# Side-chain changes in a minibinder against a minor tail protein

The target is a minor tail protein from Phyllobacteriaceae, or possibly one domain of it.

Target sequence: MLIREQVRTLLAAAAPPGWNVQKGNGRALPEPSVCPCIVVAIPNESVSRGAQRKRREPRLTVSAFIAETVGGDDQCDDASIWIEAALDADPTLGGVCQDCTHVESSVTPYPGGERPIWELSLTYHLRVS

Starting binder sequence: SREEMKQAARETAKGLVESGLSTEAAMEVLKALWINLYKGSPEELEEVRDEIRAEIERLKAQQ

The two are predicted to dock like this:
């Protein structure tokens, strides 16, 4: 989908060194060895009927996975800064949508293993023509 | 180093503009990174911002 590829491109340009922007839509927790990484998905969209065309409002999810034993929550805060900066600067995302609005954030720790993983999940509401 | 940070910022700005962002949008991303992630001073931000904007506009003029 054009929107996901554009978001991946914008995030790859804005990411600090060492971040890996994944190509897949990611349903499984990544291995710690590939963290820190970004997964971009559009898990659903609202579709309604306008006058002569459908109106589509996808939900975009950007997940940042960080593998850190100490300070993972702080690193999620840092990731939120640069991800939001990249996506909020142009709500059209360089012309692939009419609007892109941040609507939700969450941080989820996944304990266990030698290196626990933290997920920052940012959800955006999009309007496309 | 400061010069390495400036070069990283130039590469980021170029990538954002090539991705379709306006120069102003790309500069807003850089501002957020400089202040909030790299903890740079406001005085350095103004100098770095002016230099990078001029470089982007110069590169666009070469097209």
């Amino acid at each position: 989908m054009l929107i996901r590829e554009q978001v991946r491109t914008l995030l790859a340009a804005a990411a600090p060194p060492g971040w890996n922007v994944q190509k897949g839509n990611g349903r499984a927790l990544p291995e710690p060895s590939v963290c820190p990484c970004i997964v971009v998905a559009i898990p659903n969209e609202s579709v309604s009927r306008g006058a002569q065309r459908k109106r589509r409002e996808p939900r975009l999810t950007v997940s940042a996975f960080i593998a850190e034993t100490v300070g993972g929550d702080d690193q999620c805060d840092d990731a939120s800064i640069w991800i939001e900066a990249a996506l909020d600067a142009d709500p059209t995302l360089g012309g692939v949508c009419q609007d892109c609005t941040h609507v939700e954030s969450s941080v989820t720790p996944y304990p266990g293993g030698e290196r626990p993983i933290w997920e920052l999940s940012l959800t955006y509401h999009l309007r496309v023509s | 180093s400061r010069e390495e940070m400036k070069q990283a910022a130039r590469e980021t700005a170029k990538g954002l503009v090539e991705s379709g962002l306006s120069t102003e949008a790309a500069m807003e991303v850089l501002k957020a990174l400089w202040i909030n992630l790299y903890k740079g001073s406001p005085e350095e931000l103004e100098e770095v911002r002016d230099e990078i904007r001029a470089e982007i506009e110069r590169l666009k003029a070469q097209q």

All structures here, and all effects on binding, are computed rather than measured.

## 1. L37M

In the presence of L37M, predicted binding appears essentially unaffected. Position 37 lies in the binder's second helix, where leucine and methionine both rest against target P16, D78 and W82. One flexible nonpolar chain seems to stand in for another, although binder V29 loses contact with target A85. The starting design stays.

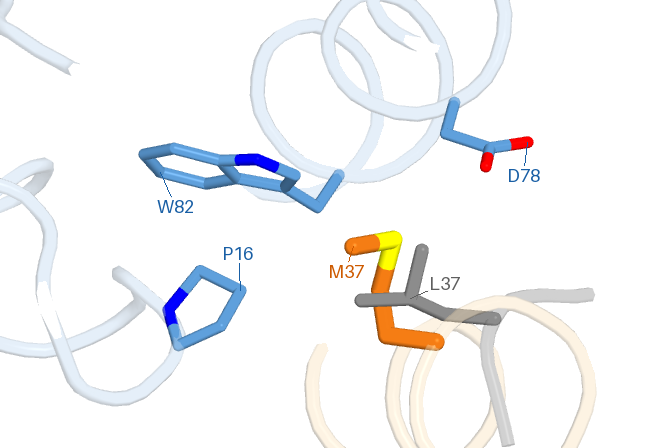
L37M beside target P16, D78 and W82, with the old side chain gray, the new one orange and target residues blue. Only one of the repeated predictions is pictured each time, with dashes for its possible hydrogen bonds; some don't hold up in repeat predictions, and the text doesn't count them.

## 2. L37I

The predicted outcome of L37I is a much more stable complex. Isoleucine meets the same target residues, P16, D78 and W82, and binder V29 again loses target A85, so the contacts do not explain the gain. Perhaps branching near the backbone gives a better fit here. L37I is carried forward.

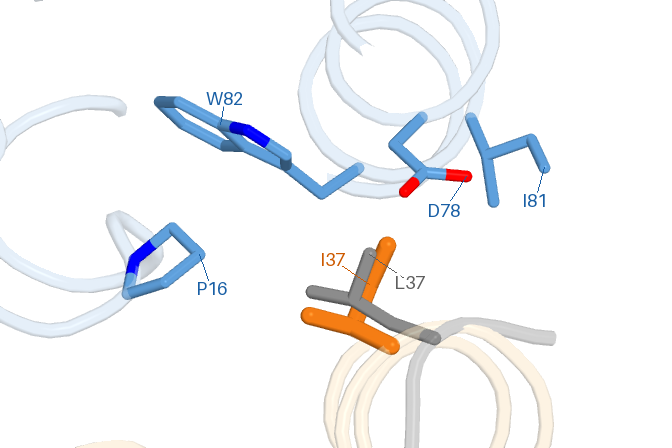
L37I with target P16, D78, I81 and W82.

## 3. G20L

Incorporating G20L is expected to reduce affinity sharply. G20, in the loop between the binder's helices, only grazes target D90 and G94, and the leucine variant cannot be placed reliably on the target. Glycine allows backbone angles that other residues resist, so the loop may need that freedom, or may lack room for leucine. G20 stays.

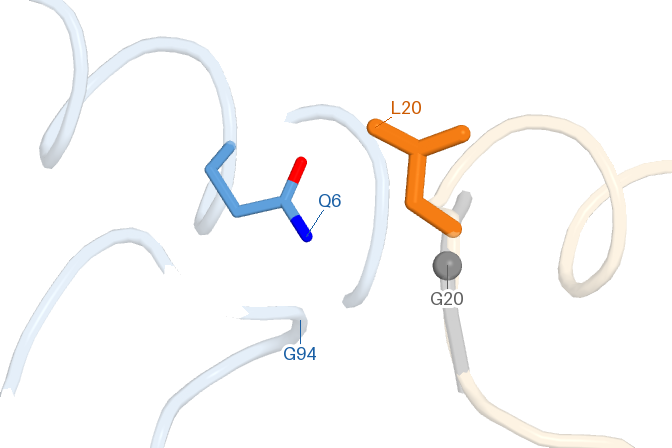
G20L near target Q6 and G94.

## 4. L33Y

With L33Y present, modelled binding appears greatly diminished. L33, in the binder's second helix, lies against target A14 and W82, whereas tyrosine yields no dependable model of the complex. Its rigid ring and polar hydroxyl probably fit poorly into this nonpolar site. Leucine is retained.

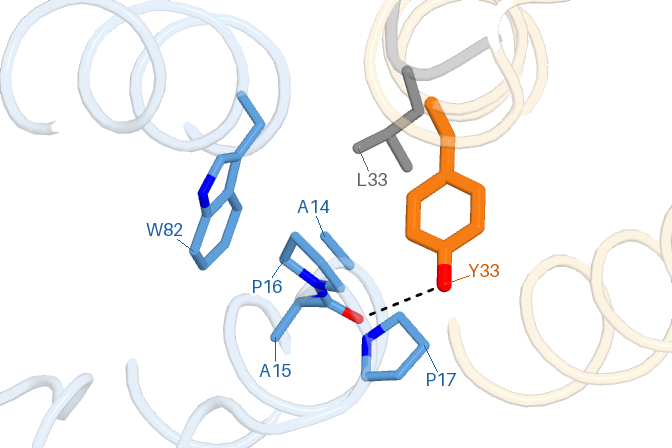
L33Y among target A14, P16 and W82.

## 5. V29A

The computed outcome of V29A is a strongly destabilized complex. Valine reaches from the binder's second helix to target A86; with alanine, the binding arrangement becomes uncertain. Because the target offers only a methyl group there, the binder presumably has to supply the bulk. V29 remains.

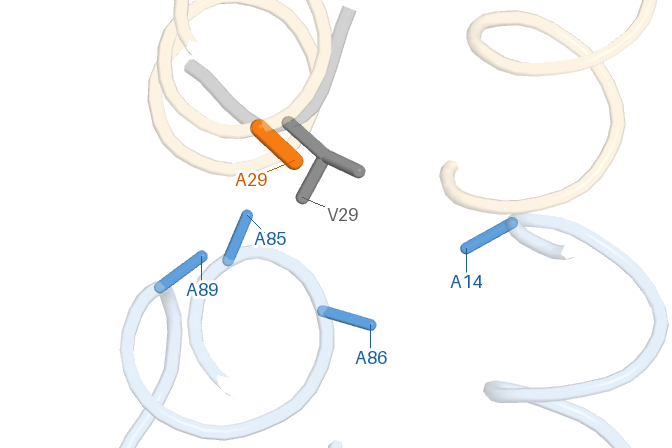
V29A with target A14, A85, A86 and A89.

## 6. A32I

Incorporating A32I is predicted to boost affinity. Alanine in the binder's second helix scarcely reaches target A85, while isoleucine settles against it, plausibly filling a gap with nonpolar surface. Elsewhere, binder T12 gains target A13, binder V29 shifts from target A86 to A85, and binder S19 loses target L10. A32I joins L37I in the best design so far.

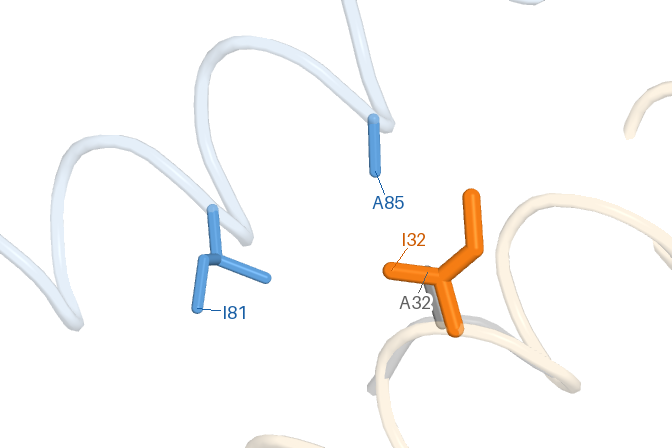
A32I beside target I81 and A85.

## 7. S19A

In the presence of S19A, predicted binding appears enhanced. At the end of the binder's first helix, both residues form a backbone hydrogen bond to target Q6, so the serine hydroxyl is not needed for it. No new contact explains the gain, though alanine favors helices and may be easier to bury. S19A is kept.

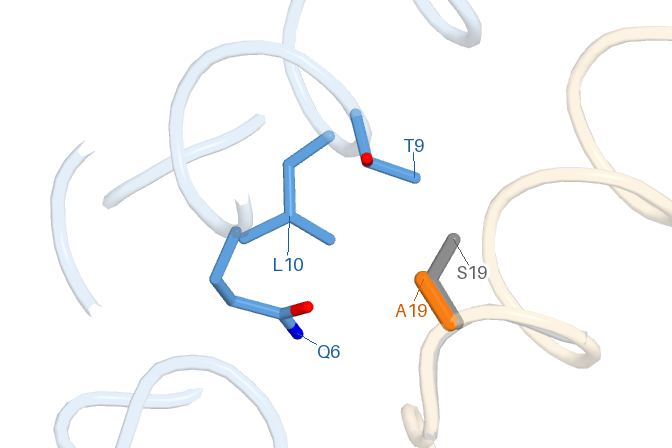
S19A near target Q6, T9 and L10.

## 8. A25S

The modelled outcome of A25S is a less stable complex. A25, in the binder's second helix, sits against target A89. Serine keeps that contact and adds a hydrogen bond to the same residue's backbone. The new bond may not repay the cost of stripping water from the hydroxyl. Alanine stays.

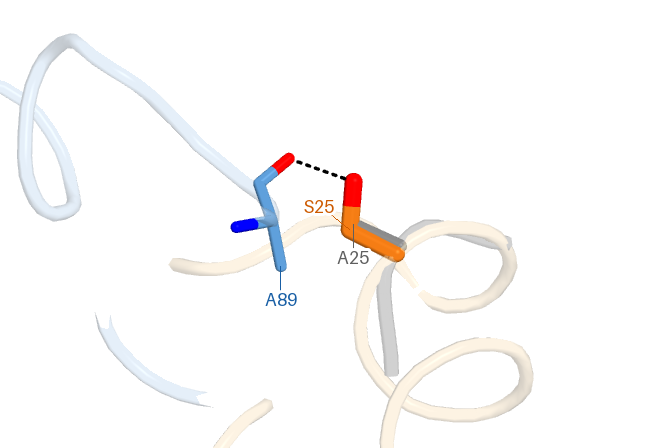
A25S next to target A89.

## 9. M5K

Incorporating M5K is not expected to alter affinity appreciably. Neither side chain at this position in the binder's first helix touches the target consistently, which may be why a charge is tolerated. Contacts elsewhere rearrange, with gains at target L10 and A86 and losses at L10 and D78. The change is not adopted here.

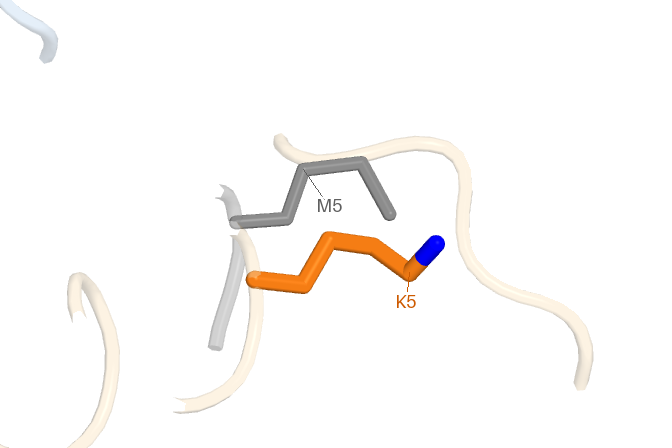
M5K, with no target residue close enough to be drawn.

## 10. I37Y

With I37Y present, computed binding appears diminished. In the best design so far, binder I37 touches target P16, D78, I81 and W82, and tyrosine reaches them all. Binder N36 loses target I81, while binder L21 and V29 gain target L10 and A86 respectively. The contacts give no clear cause; a flat ring may simply fit less well. I37 is retained.

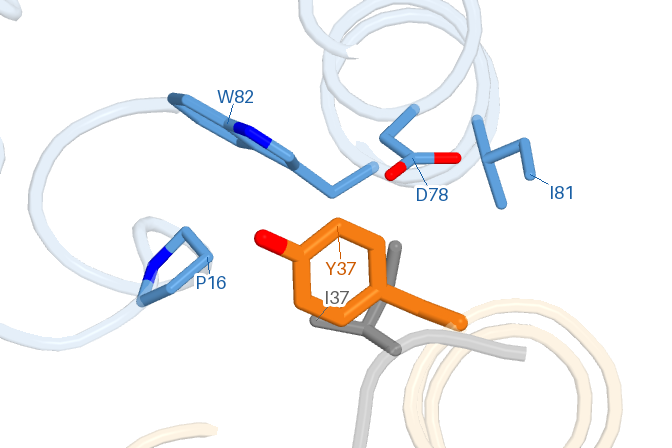
I37Y among target P16, D78, I81 and W82.

## 11. A19N

The predicted outcome of A19N is a destabilized complex. Asparagine preserves the backbone hydrogen bond to target Q6 and adds contact with target T9, while binder L21 gains target L10. Added contact is no guarantee of improvement: the larger, polar amide may be awkward to accommodate. The best design so far is unchanged.

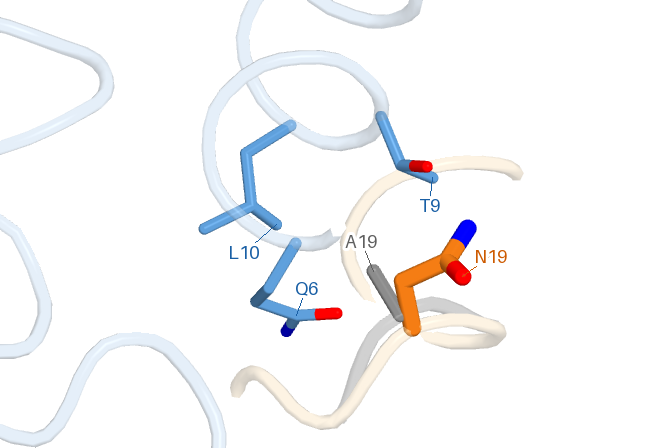
A19N beside target Q6, T9 and L10.

## 12. A19Y, G20T and I37A

Incorporating A19Y, G20T and I37A together is expected to reduce affinity. Binder Y19 gives up the backbone bond to target Q6, lying instead against target T9, L10 and D90 and hydrogen bonding to the last. Binder T20 loses glycine's light contacts, and A37 keeps only target P16, releasing D78, I81 and W82.

The binder's first helix also shifts its contacts, with T12 moving from target A13 to A14. Lost packing at binder position 37 is a plausible cost, but the effects cannot be separated. None of these changes is kept.

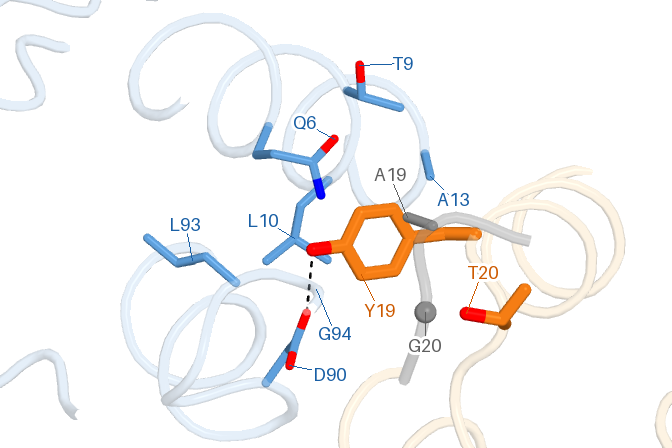
A19Y and G20T with target Q6, T9, L10, D90 and G94.

## 13. M5K, A19G and A26I

In the presence of M5K, A19G and A26I, modelled binding appears enhanced. Binder G19 keeps the backbone bond to target Q6, and binder L21 gains target L10. Binder positions 5 and 26, the latter in the second helix, have no lasting target contact before or after.

Glycine might let the adjoining loop settle closer, but neither A19G nor A26I is tested alone, and M5K alone makes little difference. All three are carried forward.

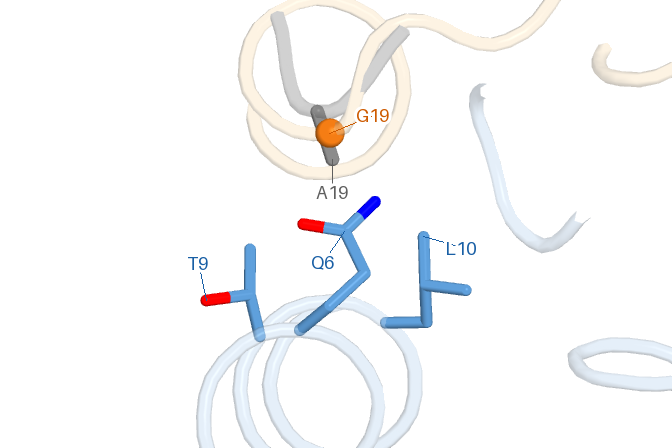
A19G near target Q6, T9 and L10.

## 14. L16F

The computed outcome of L16F is a less stable complex. From the binder's first helix, leucine contacts target L10 and A13. Phenylalanine keeps both and extends to target A14 and A86. Despite that wider reach, the ring may crowd the space between the target's helices. L16 stays.

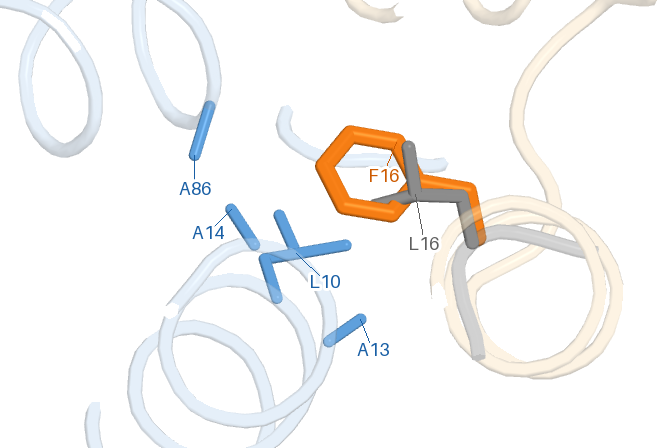
L16F among target L10, A13, A14 and A86.

## 15. G19L

Incorporating G19L is predicted to reduce affinity greatly. Leucine leans on target T9 and L10, but the backbone bond to target Q6 disappears. Binder L16 and L21 both lose target L10, and binder V29 loses target A85, although binder I37 gains target P16. The bulky side chain seems to displace its neighbors from the surface. G19 is retained.

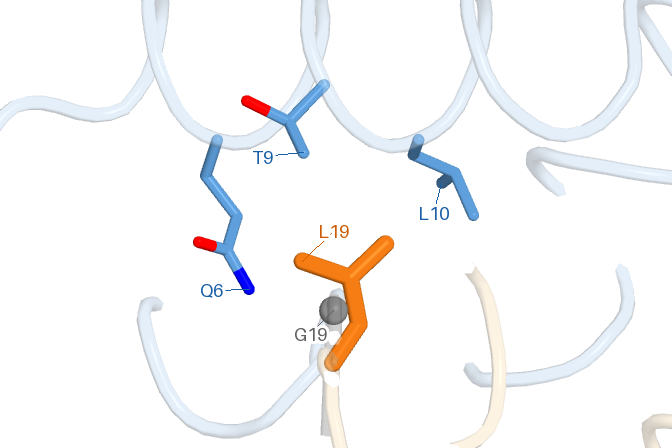
G19L with target Q6, T9 and L10.

## 16. L33V

With L33V present, predicted binding appears diminished. Leucine spans target A14 and W82, whereas the shorter valine loses the first and only brushes the second. Together with L33Y, this suggests a site that needs leucine's reach but cannot take a large ring. L33 remains.

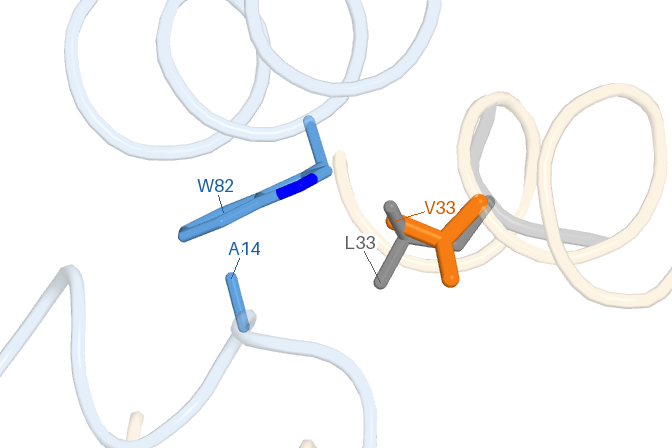
L33V beside target A14 and W82.

## 17. G19A, I32A and L33I

The modelled outcome of G19A, I32A and L33I together is a destabilized complex. Binder A19 keeps the bond to target Q6 and adds target L10, but binder A32 hardly reaches target A85, and binder I33 holds target A14 without W82. Binder L21 also loses target D90, and binder V29 trades target A85 for A86. Thinner packing along the binder's second helix is a likely cost, though no change is isolated. The variant is set aside.

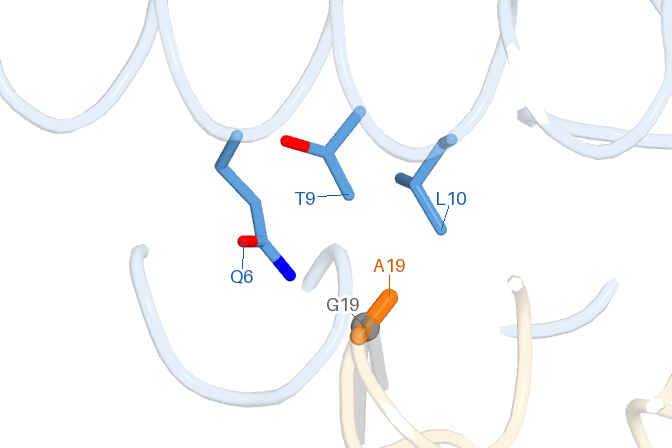
G19A near target Q6, T9 and L10.

## 18. L16F, L21R and L33E

Incorporating L16F, L21R and L33E is expected to reduce affinity severely. Beforehand, binder L16 contacts target L10 and A13, binder loop residue L21 contacts target L10 and D90, and binder L33 contacts target A14 and W82. The variant gives no trustworthy complex, so its contacts are unknown. L16F is already unfavorable alone, and replacing two interface leucines with charged residues probably adds a penalty for burying them. None is adopted.

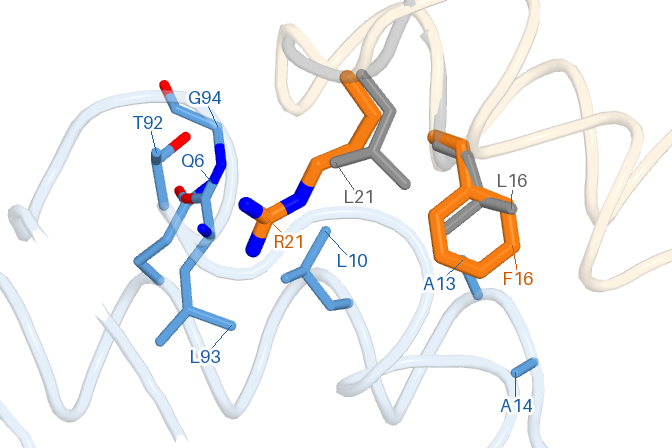
L16F and L21R, laid onto the earlier design's pose, with target Q6, L10, A13, A14 and L93.

## What this target wants from a binder

The best design overall is variant 13. It carries M5K, S19G, A26I, A32I and L37I relative to the start, is predicted to bind far better, and has a confidently modelled interface.

Final binder sequence: SREEKKQAARETAKGLVEGGLSTEAIMEVLKILWINIYKGSPEELEEVRDEIRAEIERLKAQQ

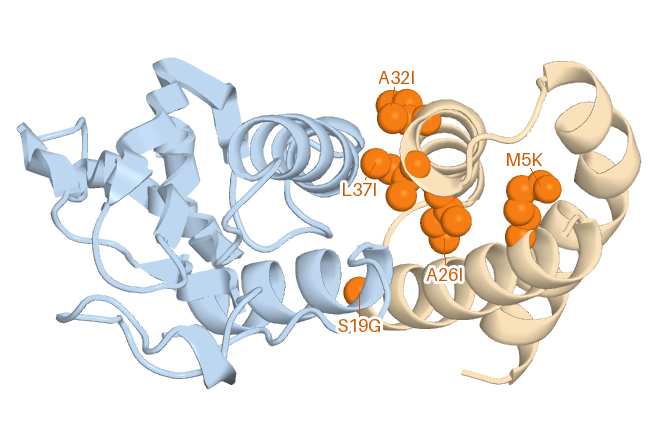
The final complex, with the target pale blue, the binder pale orange and side chains that differ from the start as orange spheres.

The predictions favor aliphatic side chains matched in size to an alanine-rich target surface. Along the binder's second helix, A25 meets target A89, V29 and I32 meet target A85, L33 spans target A14 and W82, and I37 covers target I81 and W82. Isoleucine is the preferred residue among those tried at 32 and especially at 37. Binder N36 also touches target I81.

In the binder's first helix and loop, the models favor leucines at 16 and 21 against target L10, a small residue at 19 that keeps the backbone bond to target Q6, and glycine at 20. Binder T12 adds a hydrogen bond to the backbone of target A13.

On the binder, the predictions argue against the aromatic rings tried at 16, 33 and 37, bulk at 19 or 20, shorter side chains at 29 or 33, and serine at 25. Charges at 21 and 33 also look unfavorable, though they are tested only in combination. Throughout, a side chain's fit seems to matter more than how many target residues it touches.